A methionine on a strand of L-fucose mutarotase lay near the middle of this site, with a loop aspartate next to it and a helix just beyond. Against this surface stood a nanobody, edited by a script a few residues at a time. All the structures and binding changes here were computational predictions, and nothing was measured at the bench.

Target sequence: MLKGIHPAISPDLLKILAEMGHGDELVLSDAHFPAHQLHHKVVRADGISINSLLTGITPLFEFDTYTEAPLIMMQAVEGDSLDPAVEQSYLQTIKSAVGNVPKLARMDRFAFYERAKQAYAVVITGETAKYGNIIIKKGVTPVK

Starting nanobody: EVQLVESGGGLVQAGGSLRLSCVASGITLSSYNLAWYRQPPGNERDWVATIFEDFPAYADSVKGRFTVSRDNAKNTLYLQMNSLEPEDTATYYCWDSNRGIWGQGTLVTVSS

Co-folded model of the target and the binder:
């Protein structure tokens, strides 16, 4: 473990976060997400919640400002509903770390899967909340 | 009054083409989650295509044949359908998922 690096951040995830460039996207998926079917670069975070990962990631990660929605979550399919507490908890975790909440948009489930294929990597987590999947888009990290 | 109005359906021979339009009134079409669904006779609505910002996504059954696009100046969503097959026969609906609004549908019939 490293000073300043949250224990939820594995060495593989830390490498991915450092490798990502401006505009690259990372998927933090729930435990049921078909990550290995959809993507060749999968990092497993078994038993770790998305809130724990976001707590560790957001101090290291600059969100993109060239897009209207650097955060993307999955929209409920017709006939189903969203638990607003899931989104609220993810946004509160990010707000606690960076002071501002980046804009979030909802994407149809099928389009979300297609977007995930194009991400830099997929992190499959222990998240059990229904529709508890989020794509984050990396911006430009400022330097002193 | 807020509504989505599809047009451009009709009868077409297999191998032919149609372009569907969905015009919004009373709202500006969102930049996100503009989609086409279709309901074949006697079946459930199936996803066809979504456009999210500049990212289009397609169902496997229509990839390479259908193209979704949007013209923000005209407040219009389009579906260009090429190489039509009898299995494409359905009522086509546009959907703005951010607002939870469906259009009334336009019927496409593809004859062999």
């Amino acid at each position: 473990m490293l000073k300043g690096i949250h224990p939820a951040i594995s060495p593989d995830l830390l490498k991915i976060l450092a490798e990502m460039g401006h505009g690259d996207e990372l998927v933090l998926s729930d435990a049921h997400f078909p990550a290995h079917q959809l993507h060749h670069k999968v990092v497993r975070a078994d038993g770790i919640s998305i809130n724990s990962l976001l707590t560790g990631i957001t101090p290291l990660f600059e969100f993109d400002t060239y897009t209207e929605a650097p955060l993307i979550m999955m929209q409920a399919v017709e006939g189903d509903s969203l638990d607003p507490a899931v989104e609220q908890s993810y946004l509160q975790t990010i707000k606690s770390a960076v002071g501002n909440v980046p804009k979030l948009a909802r994407m149809d489930r099928f389009a979300f899967y297609e977007r995930a294929k194009q991400a830099y990597a997929v992190v499959i987590t222990g998240e059990t909340a229904k529709y508890g999947n989020i794509i984050i888009k990396k911006g430009v990290t400022p330097v002193k | 009054e807020v509504q989505l109005v599809e047009s451009g359906g009709g009868l077409v021979q297999a191998g032919g083409s149609l372009r569907l339009s969905c015009v919004a009134s009373g709202i500006t079409l969102s930049s996100y989650n503009l989609a086409w669904y279709r309901q074949p006779p006697g079946n459930e609505r199936d996803w066809v295509a979504t456009i999210f910002e500049d990212f289009p996504a397609y169902a496997d059954s229509v990839k390479g044949r259908f193209t979704v696009s949007r013209d923000n100046a005209k407040n219009t969503l389009y579906l260009q359908m090429n190489s039509l097959e009898p299995e494409d026969t359905a009522t086509y609906y546009c959907w703005d998922s951010n607002r939870g609004i469906w259009g009334q549908g336009t019927l496409v019939t593809v004859s062999s």

Numbering ran sequentially along each chain, without an antibody scheme. The methionine was the target's M107, and the aspartate was D108. The site also took in strand residues I72, A105 and R106, helix residues F110, A111, E114, R115 and Q118, and loop residues T67, E68, A69, Q75 and E78. Every edit was to the nanobody, and the starting design served as the initial running best.

The first mutant combined N33Y in CDR1 with F55I in CDR2. N33 had hydrogen-bonded to the backbone of target R106, and F55 had rested on the helix at E114, R115 and Q118. It scored far below the start, with no reliable bound pose. Tyrosine may have crowded the strand, or isoleucine may have covered too little helix.

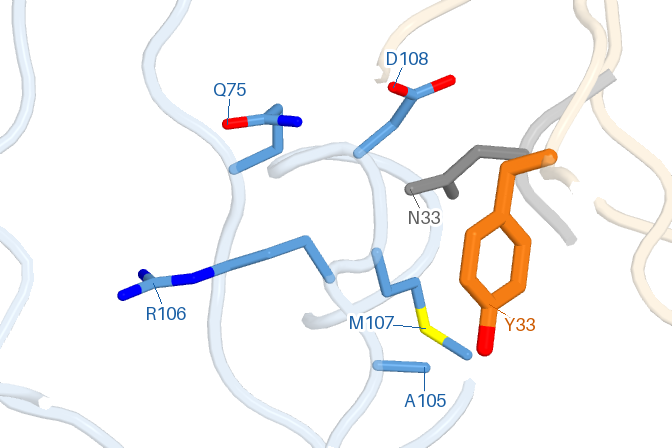
N33Y laid onto the earlier pose near target Q75 and A105 to D108, with the old side chain gray, the new one orange and the target's residues blue. Dashes in these pictures mark polar contacts in a single prediction; only those that persist from model to model count as bonds in the text.

N33M and F55A altered the same contacts, now alongside S97N in CDR3, where serine had hydrogen-bonded to target D108 and, through its backbone, to Q75. This mutant also fell far below the start and could not be placed with confidence. Alanine removed the ring facing the helix and methionine lacked asparagine's amide, so several losses were plausible.

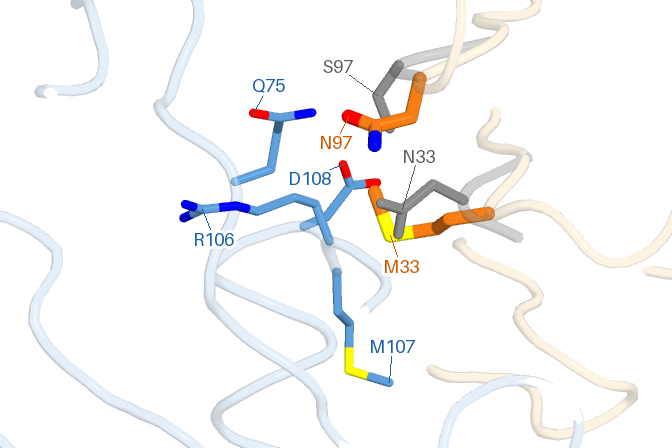
N33M and S97N laid onto the earlier pose, with target Q75, R106, M107 and D108.

Next came F55S with N98E, replacing the ring on the helix and a CDR3 asparagine that had only grazed target Q75 and R106. The score dropped far below the running best, and the pose was uncertain. Another small replacement suggested that position 55 needed a broad side chain, though the added charge could also have hurt.

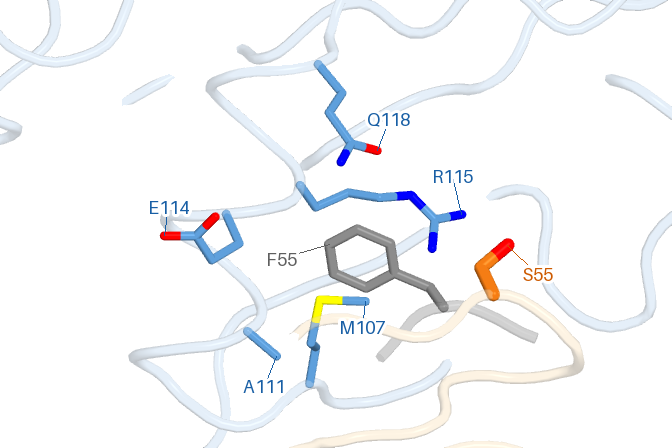
F55S beside target M107, A111, E114, R115 and Q118.

E53S was paired with N98Q, which lengthened that lightly engaged asparagine. In CDR2, E53 had hydrogen-bonded to target T67 while sitting near the like charge of E68. The pair scored far below the start, without a trustworthy pose. Serine removed a possible repulsion but may have been too short to reach T67, and glutamine's share of the loss was unknown.

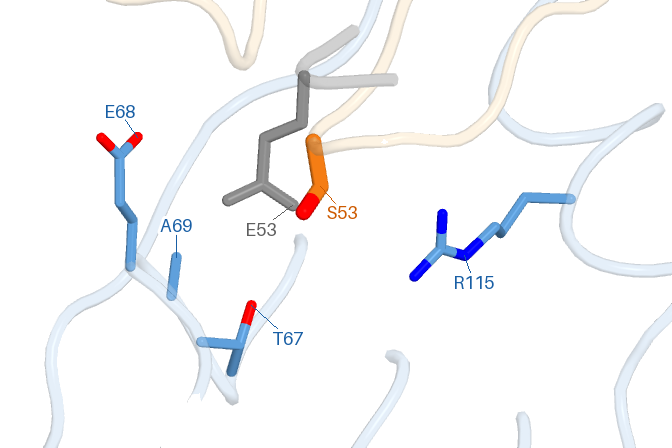
E53S with target T67, E68, A69 and R115.

F55W and N98S enlarged the ring on the target helix and shortened the residue beside Q75 and R106. This mutant scored above the start and became the running best. W55 kept the helix contacts, reached M107 and hydrogen-bonded to Q118, while S98 merely brushed Q75 and the nanobody's A57 lost its contact with target A111. Tryptophan, with its wider face and ring NH, was the likelier contributor, although it was not tested alone.

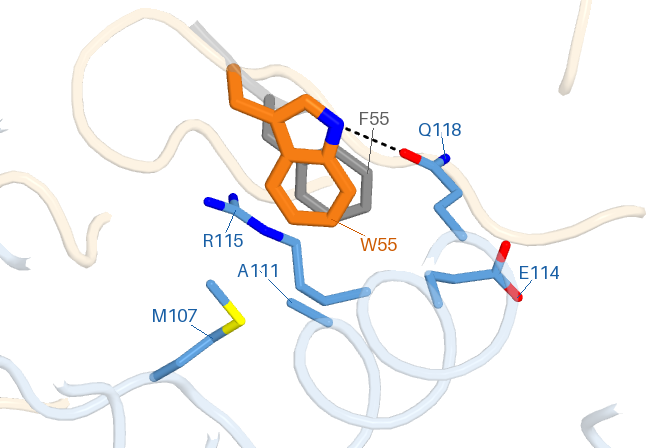
F55W among target M107, A111, E114, R115 and Q118.

On that background, F52Y added a hydroxyl to the CDR2 ring that lay on target I72, A105 and M107, and S98L replaced the serine skimming Q75. The result was far below the running best, with no dependable pose. Burying a hydroxyl in that nonpolar patch could have been costly, as could putting leucine beside polar groups.

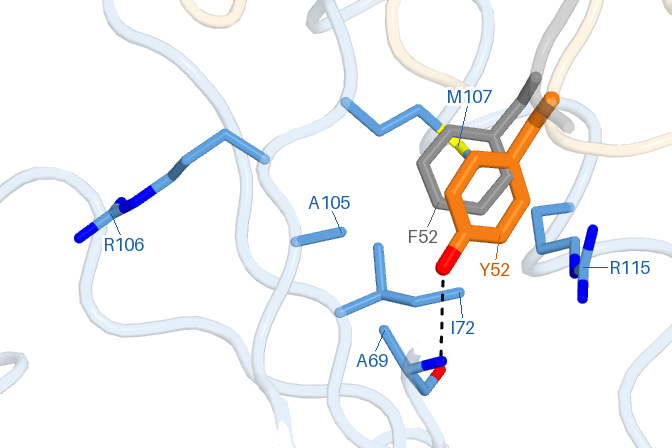
F52Y with target A69, I72, A105, R106, M107 and R115.

A57R replaced a CDR2 alanine lying against target E114, and S98T added a methyl group near Q75. Together they scored far below the running best and gave no convincing complex. Arginine might have paired with E114, but the space was perhaps too tight, with target R115 also nearby.

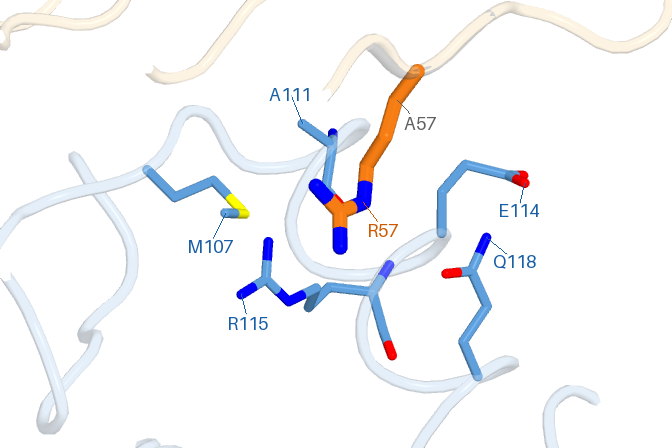
A57R laid onto the earlier pose, with target M107, A111, E114, R115 and Q118.

A57T changed the same contact with E114 more modestly, accompanied by S97F at the residue whose backbone bonded to target Q75. Again the score landed far below the running best, and the pose was unresolved. Both edits added bulk, so crowding was a reasonable guess at either position.

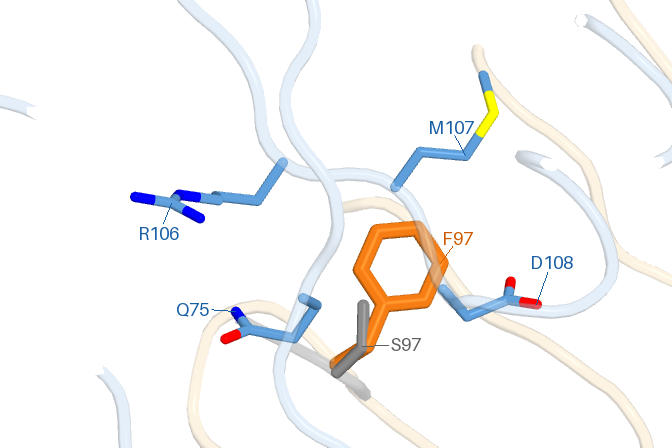
S97F laid onto the earlier pose beside target Q75, R106, M107 and D108.

N33S shortened the asparagine bonded to the backbone of target R106, while G100A changed a CDR3 glycine with no lasting target contact. The mutant scored far above the running best and replaced it. S33 touched R106, M107 and D108 only lightly, and A100 grazed Q75. Elsewhere in the nanobody, framework W47 gained a hydrogen bond to D108, E53 gained one to the E68 backbone, S97 settled against M107, and D60 no longer sat close to the like-charged E114. The smaller residue 33 may have let the surfaces seat better, or alanine may have steadied CDR3.

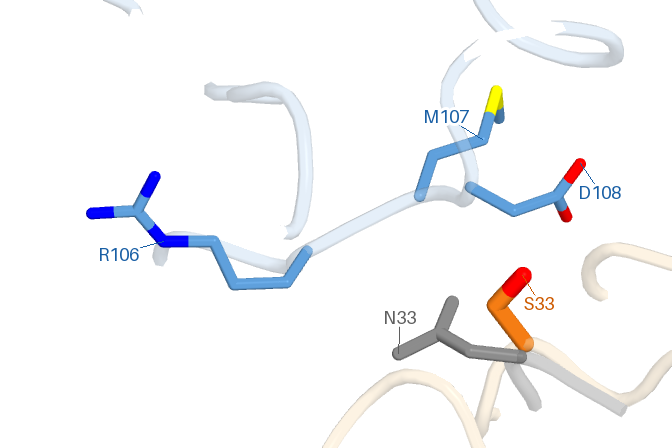
N33S beside target R106, M107 and D108.

With both edits carried forward, the next mutant introduced E53R and W55S. E53 had bonded to target T67 and the E68 backbone, and W55 had spanned M107 and the helix, bonding to Q118. Its score sank far below the running best, and no pose was credible. Any attraction between arginine and E68 was presumably outweighed by losing the ring, the glutamate's hydrogen bonds, or both.

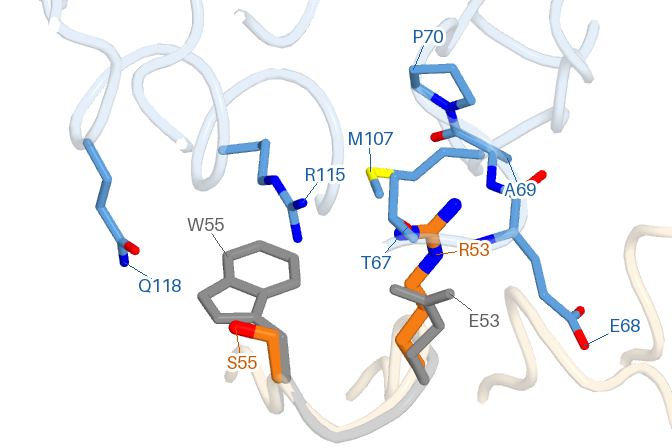
W55S and E53R laid onto the earlier pose, with target T67 to P70, M107, R115 and Q118.

S30H and S31N in CDR1 arrived with T50D in CDR2. S30 had made no steady contact, S31 had hydrogen-bonded to target E68, and T50 had bonded to D108 while touching A111. The trio scored far below the running best, leaving the pose in doubt. T50D was the natural suspect, since it swapped a hydrogen-bond donor for a negative charge beside an aspartate.

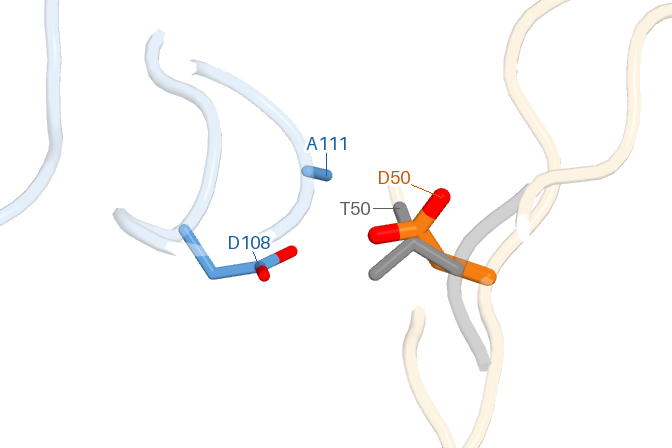
T50D laid onto the earlier pose, with target D108 and A111.

S31R replaced the serine bonded to target E68, and F52W enlarged the ring then touching I72, A105, M107 and R115. This mutant came in below the running best, though it kept a pose. R31 formed a salt bridge with E68, and the nanobody's Y32 hydrogen-bonded to the same glutamate. W52 traded R115 for R106. The contacts did not explain the decline, although an exposed salt bridge often contributes little.

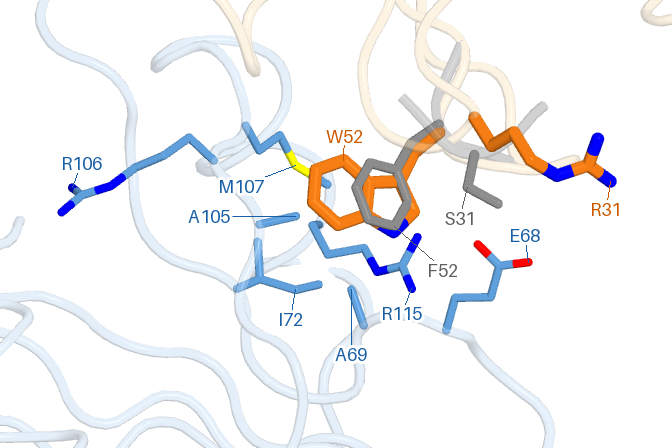
F52W and S31R with target E68, A69, I72, A105 to M107 and R115.

Then came S33K, A35Y and F52L. S33 had lightly touched target R106 to D108, A35 in CDR1 had just reached D108, and F52 had covered the patch around I72. The combination fell far below the running best, with no settled pose. Lysine and tyrosine may have overfilled the space by the strand, while leucine gave up the flat aromatic face.

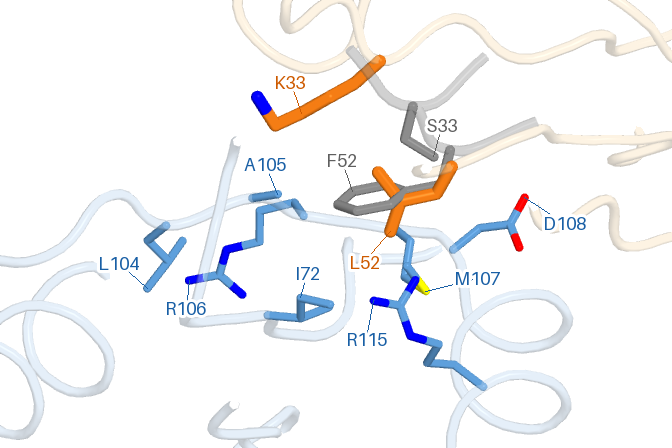
F52L and S33K with target I72, L104 to D108 and R115.

T50R, F52W and S97I together altered the hydrogen-bond partner of target D108, the ring over I72, and the serine touching Q75 and M107. They scored far below the running best and yielded no secure pose. Since W52 had kept a pose before, suspicion fell on the other edits or the combination. Arginine suited D108 in charge but was possibly too long.

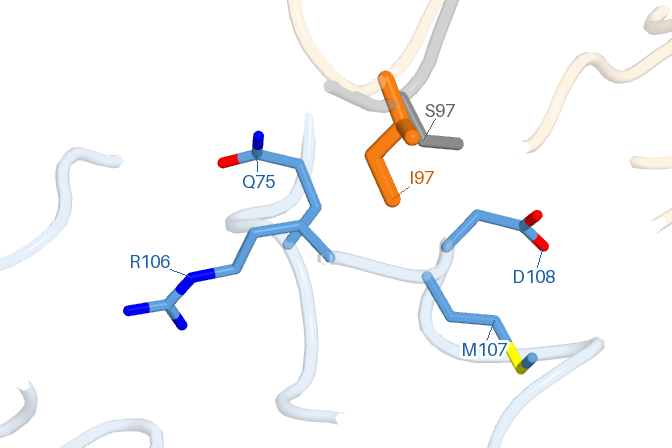
S97I laid onto the earlier pose, with target Q75, R106, M107 and D108.

S97I returned with S30K, changing that same CDR3 serine and a CDR1 residue without steady contacts. The score was below the running best, but a pose survived. I97 kept the backbone bond to target Q75 and pressed against Q75, R106, M107 and D108. K30 hardly reached E68, and the nanobody's S31 lost its bond there. Extra contact had brought no net predicted gain, perhaps because isoleucine covered polar groups. The surviving pose also pointed toward T50R as a cause of the previous mutant's larger drop.

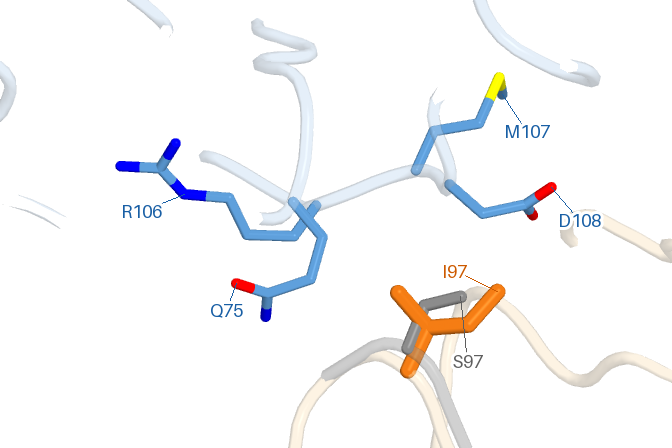
S97I against target Q75, R106, M107 and D108.

Y32S and L34M changed CDR1 residues that had no steady target contact at that stage, and S98N restored the original asparagine where serine had grazed Q75. This mutant scored above the running best and took its place. N98 now lay against target A105 and hydrogen-bonded to the R106 backbone, a bond once made by the nanobody's N33. E53 rested more closely on T67 and E68, although S31 lost its bond to E68. The new backbone bond plausibly helped, but S32 and M34, still out of steady contact, could have reshaped CDR1.

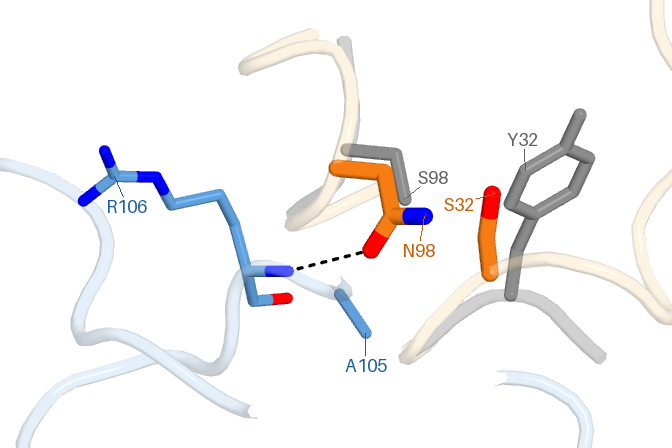
S98N and Y32S with target A105 and R106.

That mutant was the overall best. It differed from the start by Y32S, N33S, L34M, F55W and G100A, scored far above it, and had a confidently predicted interface.

Final nanobody: EVQLVESGGGLVQAGGSLRLSCVASGITLSSSSMAWYRQPPGNERDWVATIFEDWPAYADSVKGRFTVSRDNAKNTLYLQMNSLEPEDTATYYCWDSNRAIWGQGTLVTVSS

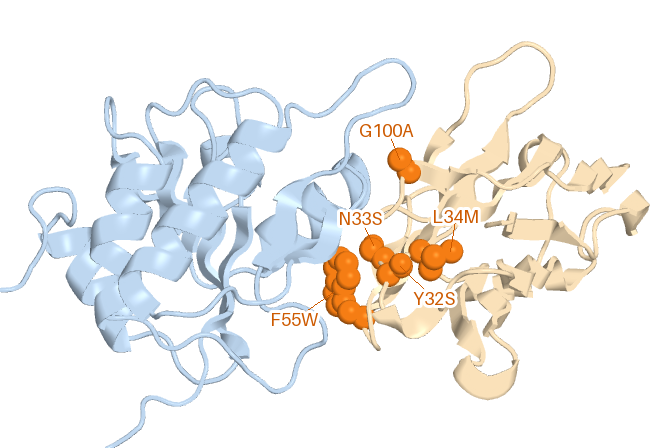
The whole final complex, with the target pale blue, the nanobody pale orange and the side chains that differ from the start as orange spheres.

For this target, the predictions favored aromatic cover around M107 with compact polar partners nearby. Tryptophan at nanobody position 55 spanned M107 and the helix and bonded to Q118, while phenylalanine at 52 covered A69, I72 and A105. Target D108 took hydrogen bonds from T50 and W47, the latter also lying on F110 and A111. At the edges, the nanobody's E53 bonded to the T67 and E68 loop, N98 to the R106 backbone, and framework R45 formed a salt bridge with E78. Small residues were preferred close in, with serine at 33 and 97 and alanine at 57.

The predictions disfavored designs that shrank residue 55, replaced F52 or E53, put a charge at 50, or added bulk at 33, 57 or 97. Adding positive residues opposite the target's acidic ones never produced a higher-scoring mutant. Because every mutant carried several edits, these preferences remained inferences from combinations.